# A nanobody against the helix and strand of a Dabb family protein

A glutamate projects from a helix of the target, a Dabb family protein from Actinomycetes, beside a hydrophobic patch and a strand available for backbone pairing. The structures and binding outcomes described here all come from computational prediction, not from measurement.

Target sequence: MFRHVVMFKLVETTTAVQKEALLAGLSRLPGQINQIRSFSVGLDARLAEGNFDVVVMVDFDTADDYVDYAAHPAHREFVTNCVLPVLATRSAVQYAFDR

Starting nanobody: QVQLQESGGGLVQAGGSLTLSCAVSGLPPNIIVLGWFRQAPGKEREFVAAILRLGSGTYYTDSVKGRFTISRDNAKNTVFLQMNSLKPEDTAVYYCAAAKTLTIRKDSLLIDADYWGQGTQVTVSS

Computed backbone of the complex, before any changes:
Amino acid sequence: MFRHVVMFKLVETTTAVQKEALLAGLSRLPGQINQIRSFSVGLDARLAEGNFDVVVMVDFDTADDYVDYAAHPAHREFVTNCVLPVLATRSAVQYAFDR
Amino acid sequence: QVQLQESGGGLVQAGGSLTLSCAVSGLPPNIIVLGWFRQAPGKEREFVAAILRLGSGTYYTDSVKGRFTISRDNAKNTVFLQMNSLKPEDTAVYYCAAAKTLTIRKDSLLIDADYWGQGTQVTVSS
Repeated sequence: MFRHVVMFKLVETTTAVQKEALLAGLSRLPGQINQIRSFSVGLDARLAEGNFDVVVMVDFDTADDYVDYAAHPAHREFVTNCVLPVLATRSAVQYAFDR
Repeated sequence: QVQLQESGGGLVQAGGSLTLSCAVSGLPPNIIVLGWFRQAPGKEREFVAAILRLGSGTYYTDSVKGRFTISRDNAKNTVFLQMNSLKPEDTAVYYCAAAKTLTIRKDSLLIDADYWGQGTQVTVSS
């Protein structure tokens, strides 16, 4: 298994509607991109200052499946339409793990 | 502080319809999805339907697609489950639920609910 974890910090002017659109767009990706084995999303609990706002965890069978996901037209369209308009900072980490 | 209160359960004939309501209050800002689960006698609680907090996305278990509709009235903080074409196998206690995370797998939706209502009984007679 291969796991990609990404965190978004959103611009302060992000509306609740924009945040919901981001979540809806994320939730559509598993149906559009066959390489996605598992997809998880959550919002920060606001218990500490300086936290990012959204966490996404995507699991793949292989690292090559991640590469195909990252290059997929649906992923590019999602990033352009739902992420870039509200994105302040992005951070990510990836690792292999056993089932 | 978080309260999920179901209503609208009851006895209904097979082929009939029923609307469940869930009054919601006190939700933390990081709740992203609301939904319905059900538990038939002697079975595990199972996912039925879910809706994103503002109503922009809906999800259903396969056995209810086309028959059940989840919706939300944001002004009244209420989630609805419209159940049509009811079958005896829909008989269960139905629970309103809220979750901080949404997990989608290739062949299933997984919601690890953080908050639960008390449940409302739905009984479908043949």

Numbering is sequential along each chain, with no antibody scheme. Target residues are labelled as such, and all others belong to the binder. Initially, CDR2 surrounds the glutamate, target E20, CDR1 lies against target L43, and CDR3 pairs with the strand from target R37 to V41. Each variant is built on and compared with the best design so far, called the working design.

## CDR2 at the helix, and its neighboring loops

The first variant combines N30->S, I32->L and S56->R. N30 rests on target L43 and A45, I32 on target L23, V41 and L43, and S56 hydrogen-bonds to target E20. Predicted binding is much weaker. L32 keeps the same partners, but S30 only grazes the target and R56 loses the glutamate, so either loss may contribute.

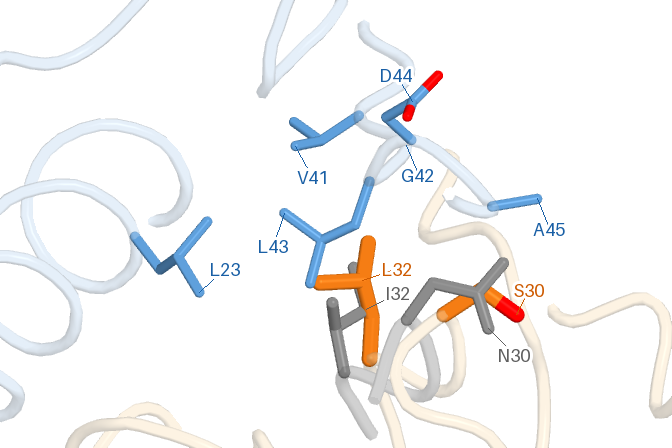
I32->L and N30->S near target L23, V41, L43 and A45, with old side chains gray, new ones orange and target residues blue. In every panel, a dashed line is a polar contact in that particular model; the text goes by what most predictions agree on, which may be fewer bonds.

Next come L54->A, S56->V and K106->T. L54 touches target A16 and, like S56, hydrogen-bonds to target E20, while K106 bonds to the backbone of target N34 and R37. The combination is computed to be highly unfavorable. No reliable bound arrangement emerges, perhaps because two separate anchoring points are disturbed together.

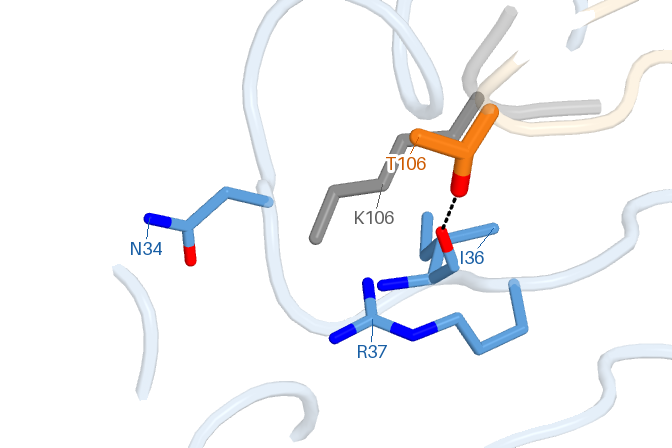
K106->T beside target N34, I36 and R37.

Another variant joins I32->L, on the hydrophobic patch, with R53->W, L54->S and S56->K. R53 only brushes target E20, to which L54 and S56 both bond. Predicted binding is greatly reduced. W53 and K56 find no lasting partner, and even the unchanged G55 loses its bond to target E20, suggesting that CDR2 loosens from the helix.

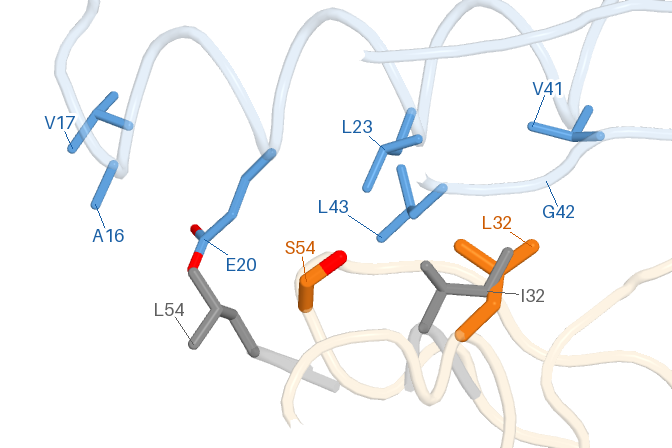
I32->L and L54->S with target E20, L23, V41 and L43.

G55->A, S56->P and G57->V are then tried with T101->I in CDR3. G55 and S56 bond to target E20, G57 has no stable contact, and T101 skims the strand. Predicted binding is stronger, and all four replacements enter the working design.

A55 and P56 now pack against target E20 in place of hydrogen bonding, and A55 and V57 cover target A24. Elsewhere, L54 reaches target L23 and P29 meets target R46, although I32 and L52 lose some helix contacts. Exchanging two glycines and adding a proline plausibly stiffens the loop while supplying nonpolar surface, but no single replacement can be credited.

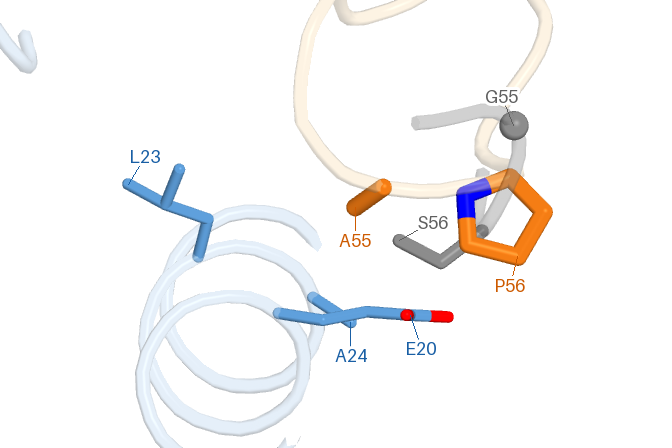
S56->P and G55->A against target E20, L23 and A24.

## CDR3 between helix and strand

L52->H, L102->W and I104->S come together. L52 lightly touches target L23 and S27, and L102 pairs with the backbone of target V41. I104 pairs with target F39 while its side chain lies on target S27 and P30. The result is a far poorer predicted binder. Both backbone pairings survive and H52 meets target L23, but S104 no longer packs against target S27. Strand pairing apparently needs suitable side chains around it.

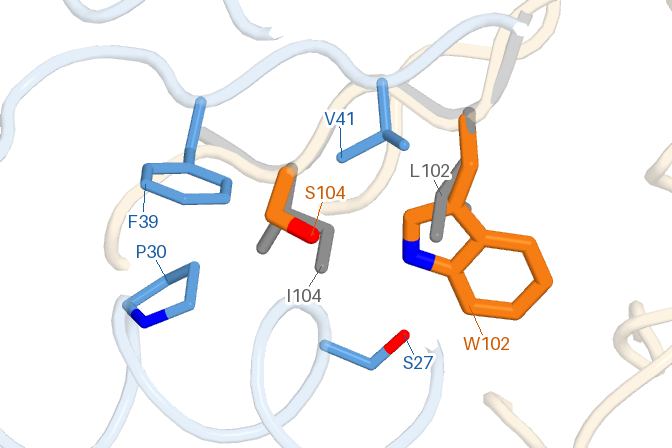
I104->S and L102->W with target S27, P30, F39 and V41.

## In and around CDR1

V33->L alters a residue with no lasting target contact. It is predicted to improve binding and joins the working design. L33 also stays off the target, but L52 now settles against target L23. The effect is probably indirect, with the larger side chain adjusting how the binder's loops sit.

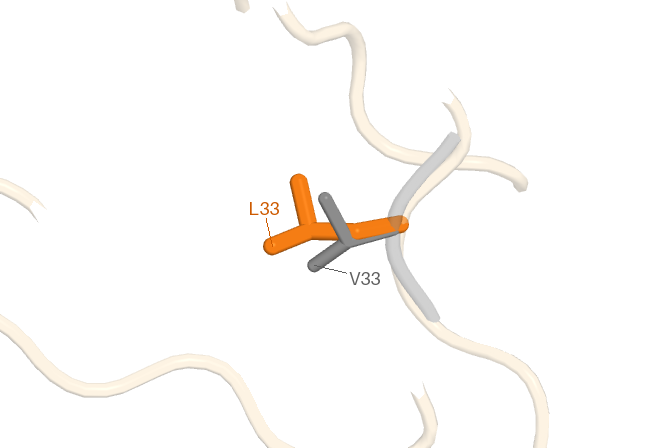
V33->L, with no target residue near enough to draw.

The next variant carries N30->I, I31->F and, in CDR3, D107->T. N30 lies on target L43 and A45, while I31 grazes target L43 and D107 grazes target G31. Predicted binding is sharply reduced. I30 retains only target A45, and P29, I32 and L52 each lose a contact, as though the bulkier CDR1 no longer seats properly.

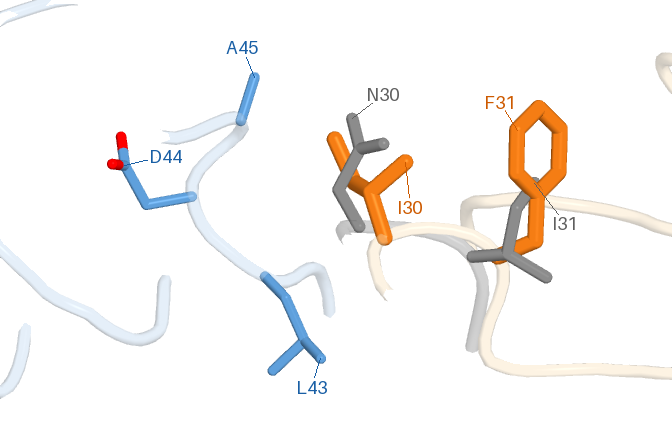
N30->I and I31->F beside target L43, D44 and A45.

## CDR3 along the strand

K106->R changes a lysine that, in the working design, only brushes target I36 and R37. Predicted binding is essentially unchanged. R106 packs against target R37 and pairs with its backbone, a gain possibly offset by bringing two positive side chains together.

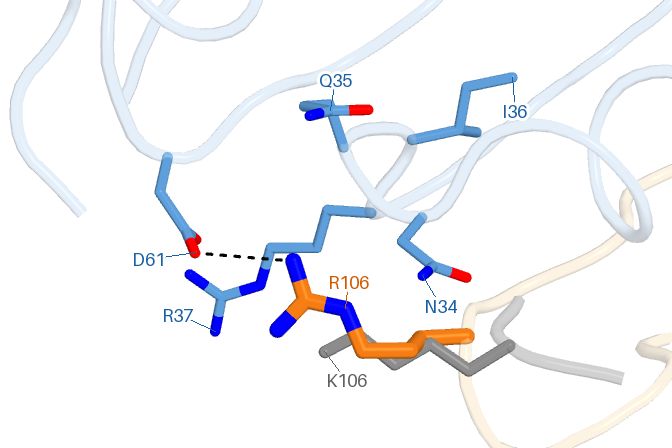
K106->R near target N34, I36 and R37.

D112->E lengthens an acidic residue that has no regular target partner. The replacement is computed to be about neutral. E112 has no partner either, as expected for a conservative change off the interface.

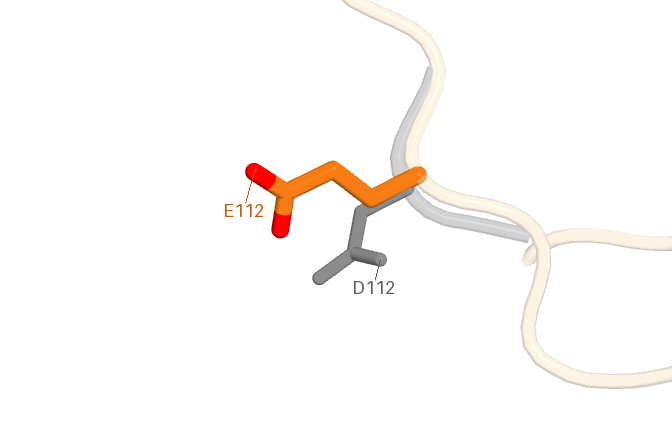
D112->E, with no target residue within drawing range.

N30->M, V57->K and I101->W span all three loops. N30 contacts target L43 and A45, V57 covers target A24, and I101 skims target S40 and V41. The set is predicted to impair binding. W101 spreads over target S40, V41, G42, V55 and M57, and M30 keeps both partners, but K57 leaves target A24. Losing the valine or asparagine may outweigh the added surface.

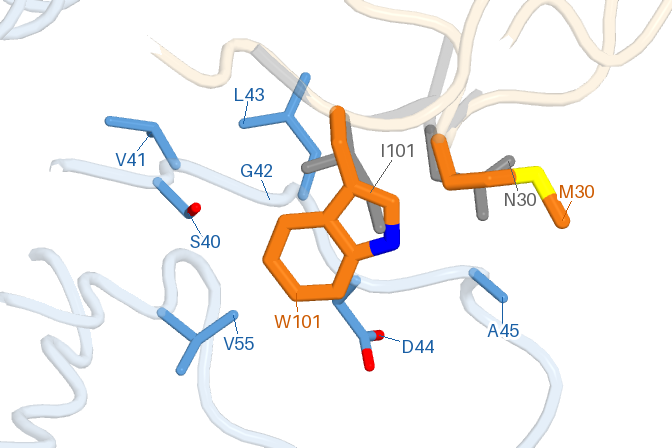
I101->W and N30->M with target S40 through A45 and V55.

I101->M changes that same lightly engaged isoleucine on its own. Predicted binding stays about the same, so I101 is retained. M101 lies more fully on target S40, V41 and G42, which suggests that extra packing here brings little benefit.

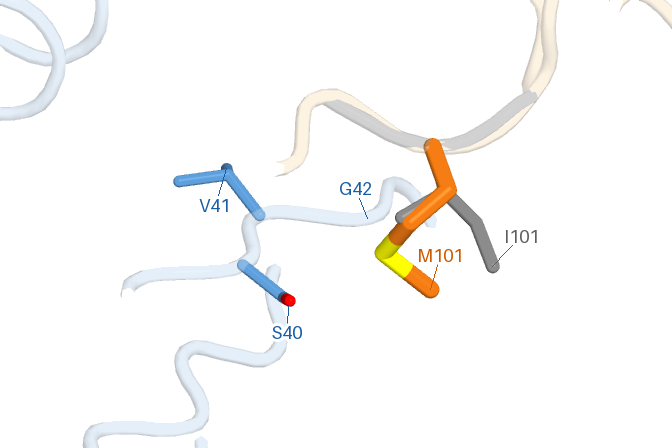
I101->M over target S40, V41 and G42.

L102->Y, T103->V and K106->F follow. L102 pairs with target V41, T103 hydrogen-bonds to target S40, and K106 sits loosely by target R37. Predicted binding is weaker. All three new side chains pack along the strand, but V103 lacks the hydroxyl for bonding to target S40, and L52 slips off target L23. Those losses may account for the result.

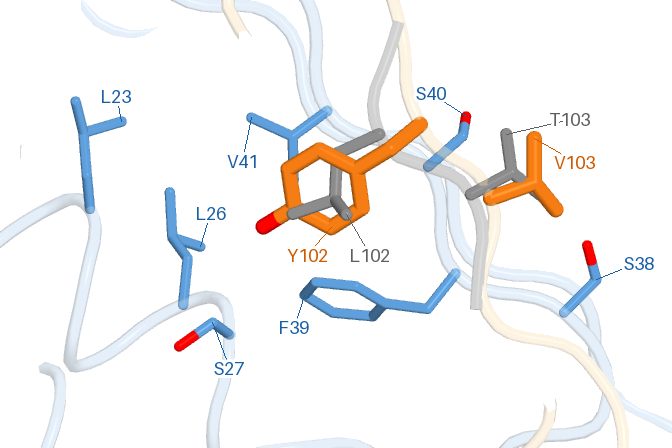
L102->Y and T103->V near target L23, S27, S40 and V41.

## The flanks, at target L43 and R37

N30->F, alone, replaces the asparagine resting on target L43 and A45. It is computed to be strongly unfavorable. F30 touches the same two residues, so the contacts do not explain the result. Asparagine may support a local loop shape that phenylalanine cannot.

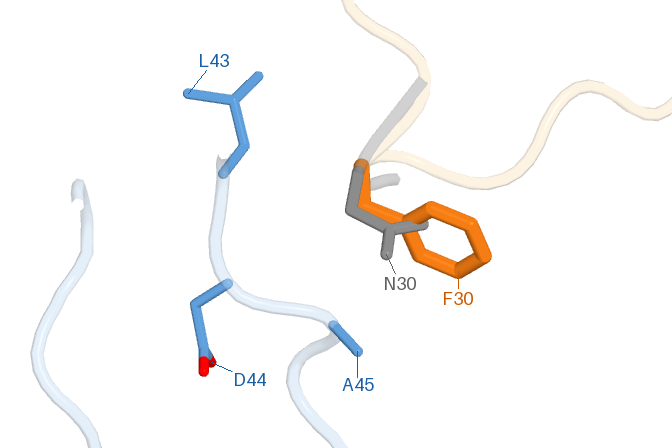
N30->F beside target L43, D44 and A45.

Another variant combines N30->S, K100->G, R105->Y and L110->E. N30 lies on target L43 and A45, K100 grazes target V41 to L43, R105 rests on target S38, and L110 has no stable contact. Predicted binding is reduced. S30 loses target L43, while the other three positions keep their contact patterns. That loss, or added flexibility from glycine, could be responsible.

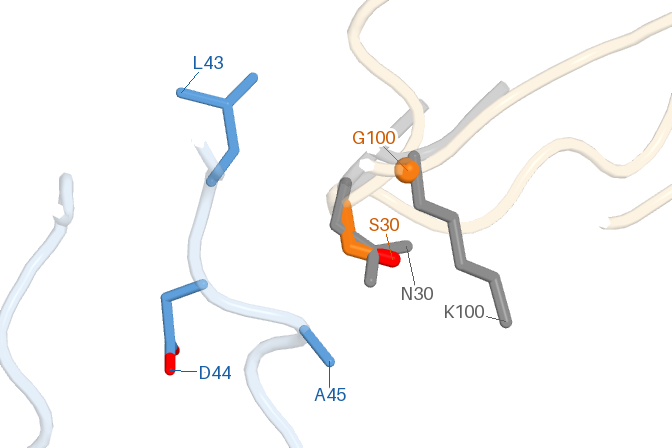
N30->S and K100->G near target L43, D44 and A45.

K106->R returns with D107->G and L110->V. K106 brushes target I36 and R37, D107 brushes target G31, and L110 is off the interface. Predicted binding is improved, and the working design takes all three. R106 pairs with the backbone of target R37 despite their like charges, while G107 and V110 make no lasting contact. Since arginine alone is neutral, the gain seems to need at least one companion, perhaps glycine easing the turn after the strand.

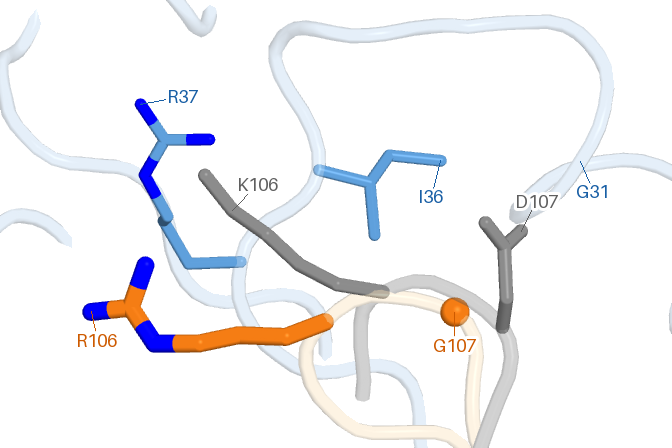
K106->R and D107->G with target G31, I36 and R37.

N30->S, L54->A and Y59->S each shrink a side chain. N30 contacts target L43 and A45, L54 lies on target L23, and Y59 just reaches target S27. Predicted binding is far weaker. S30 keeps only target A45, A54 scarcely meets the helix, and S59 loses contact, so thinner packing at several places is a likely cause.

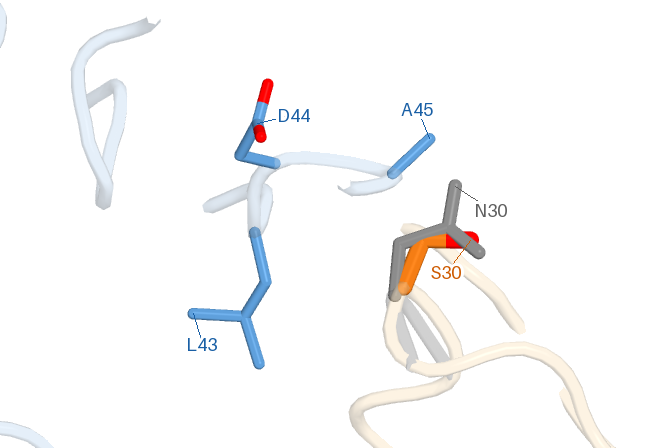
N30->S beside target L43, D44 and A45.

## What this target wants from a binder

The best design carries V33->L, G55->A, S56->P, G57->V, T101->I, K106->R, D107->G and L110->V. Its interface is modelled with confidence, and its predicted binding is much stronger than that of the starting nanobody.

Final sequence: QVQLQESGGGLVQAGGSLTLSCAVSGLPPNIILLGWFRQAPGKEREFVAAILRLAPVTYYTDSVKGRFTISRDNAKNTVFLQMNSLKPEDTAVYYCAAAKILTIRRGSLVIDADYWGQGTQVTVSS

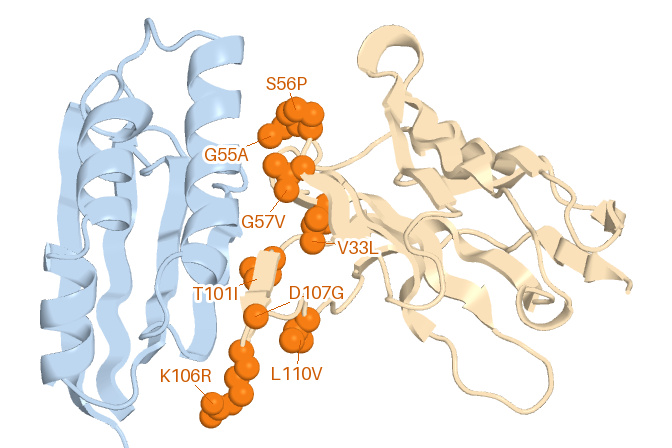
The whole final complex, with the target pale blue, the binder pale orange and side chains that differ from the start as orange spheres.

The predictions favor a CDR3 whose backbone pairs with target V41, F39 and R37 through binder positions 102, 104 and 106. It is supported by a hydroxyl at 103 for target S40 and a hydrophobic side chain at 104 for target P30. Arginine at 106 is favored in company with G107 and V110.

On the helix, they favor leucines at 52 and 54 against target L23, and compact nonpolar residues at 55 to 57 over target E20 and A24. In CDR1, they favor P29 against target R46, N30 on target L43 and A45, and I32 on target V41 and L43, with leucine at 33 behind the interface.

Every variant that replaces N30, shortens L54 or puts a long positive side chain at 56 or 57 is a poorer predicted binder, so these are changes to avoid, although only N30->F is tested alone. Extra contact at 101 brings no predicted gain, and the fit of each loop appears to matter more than how much surface it touches.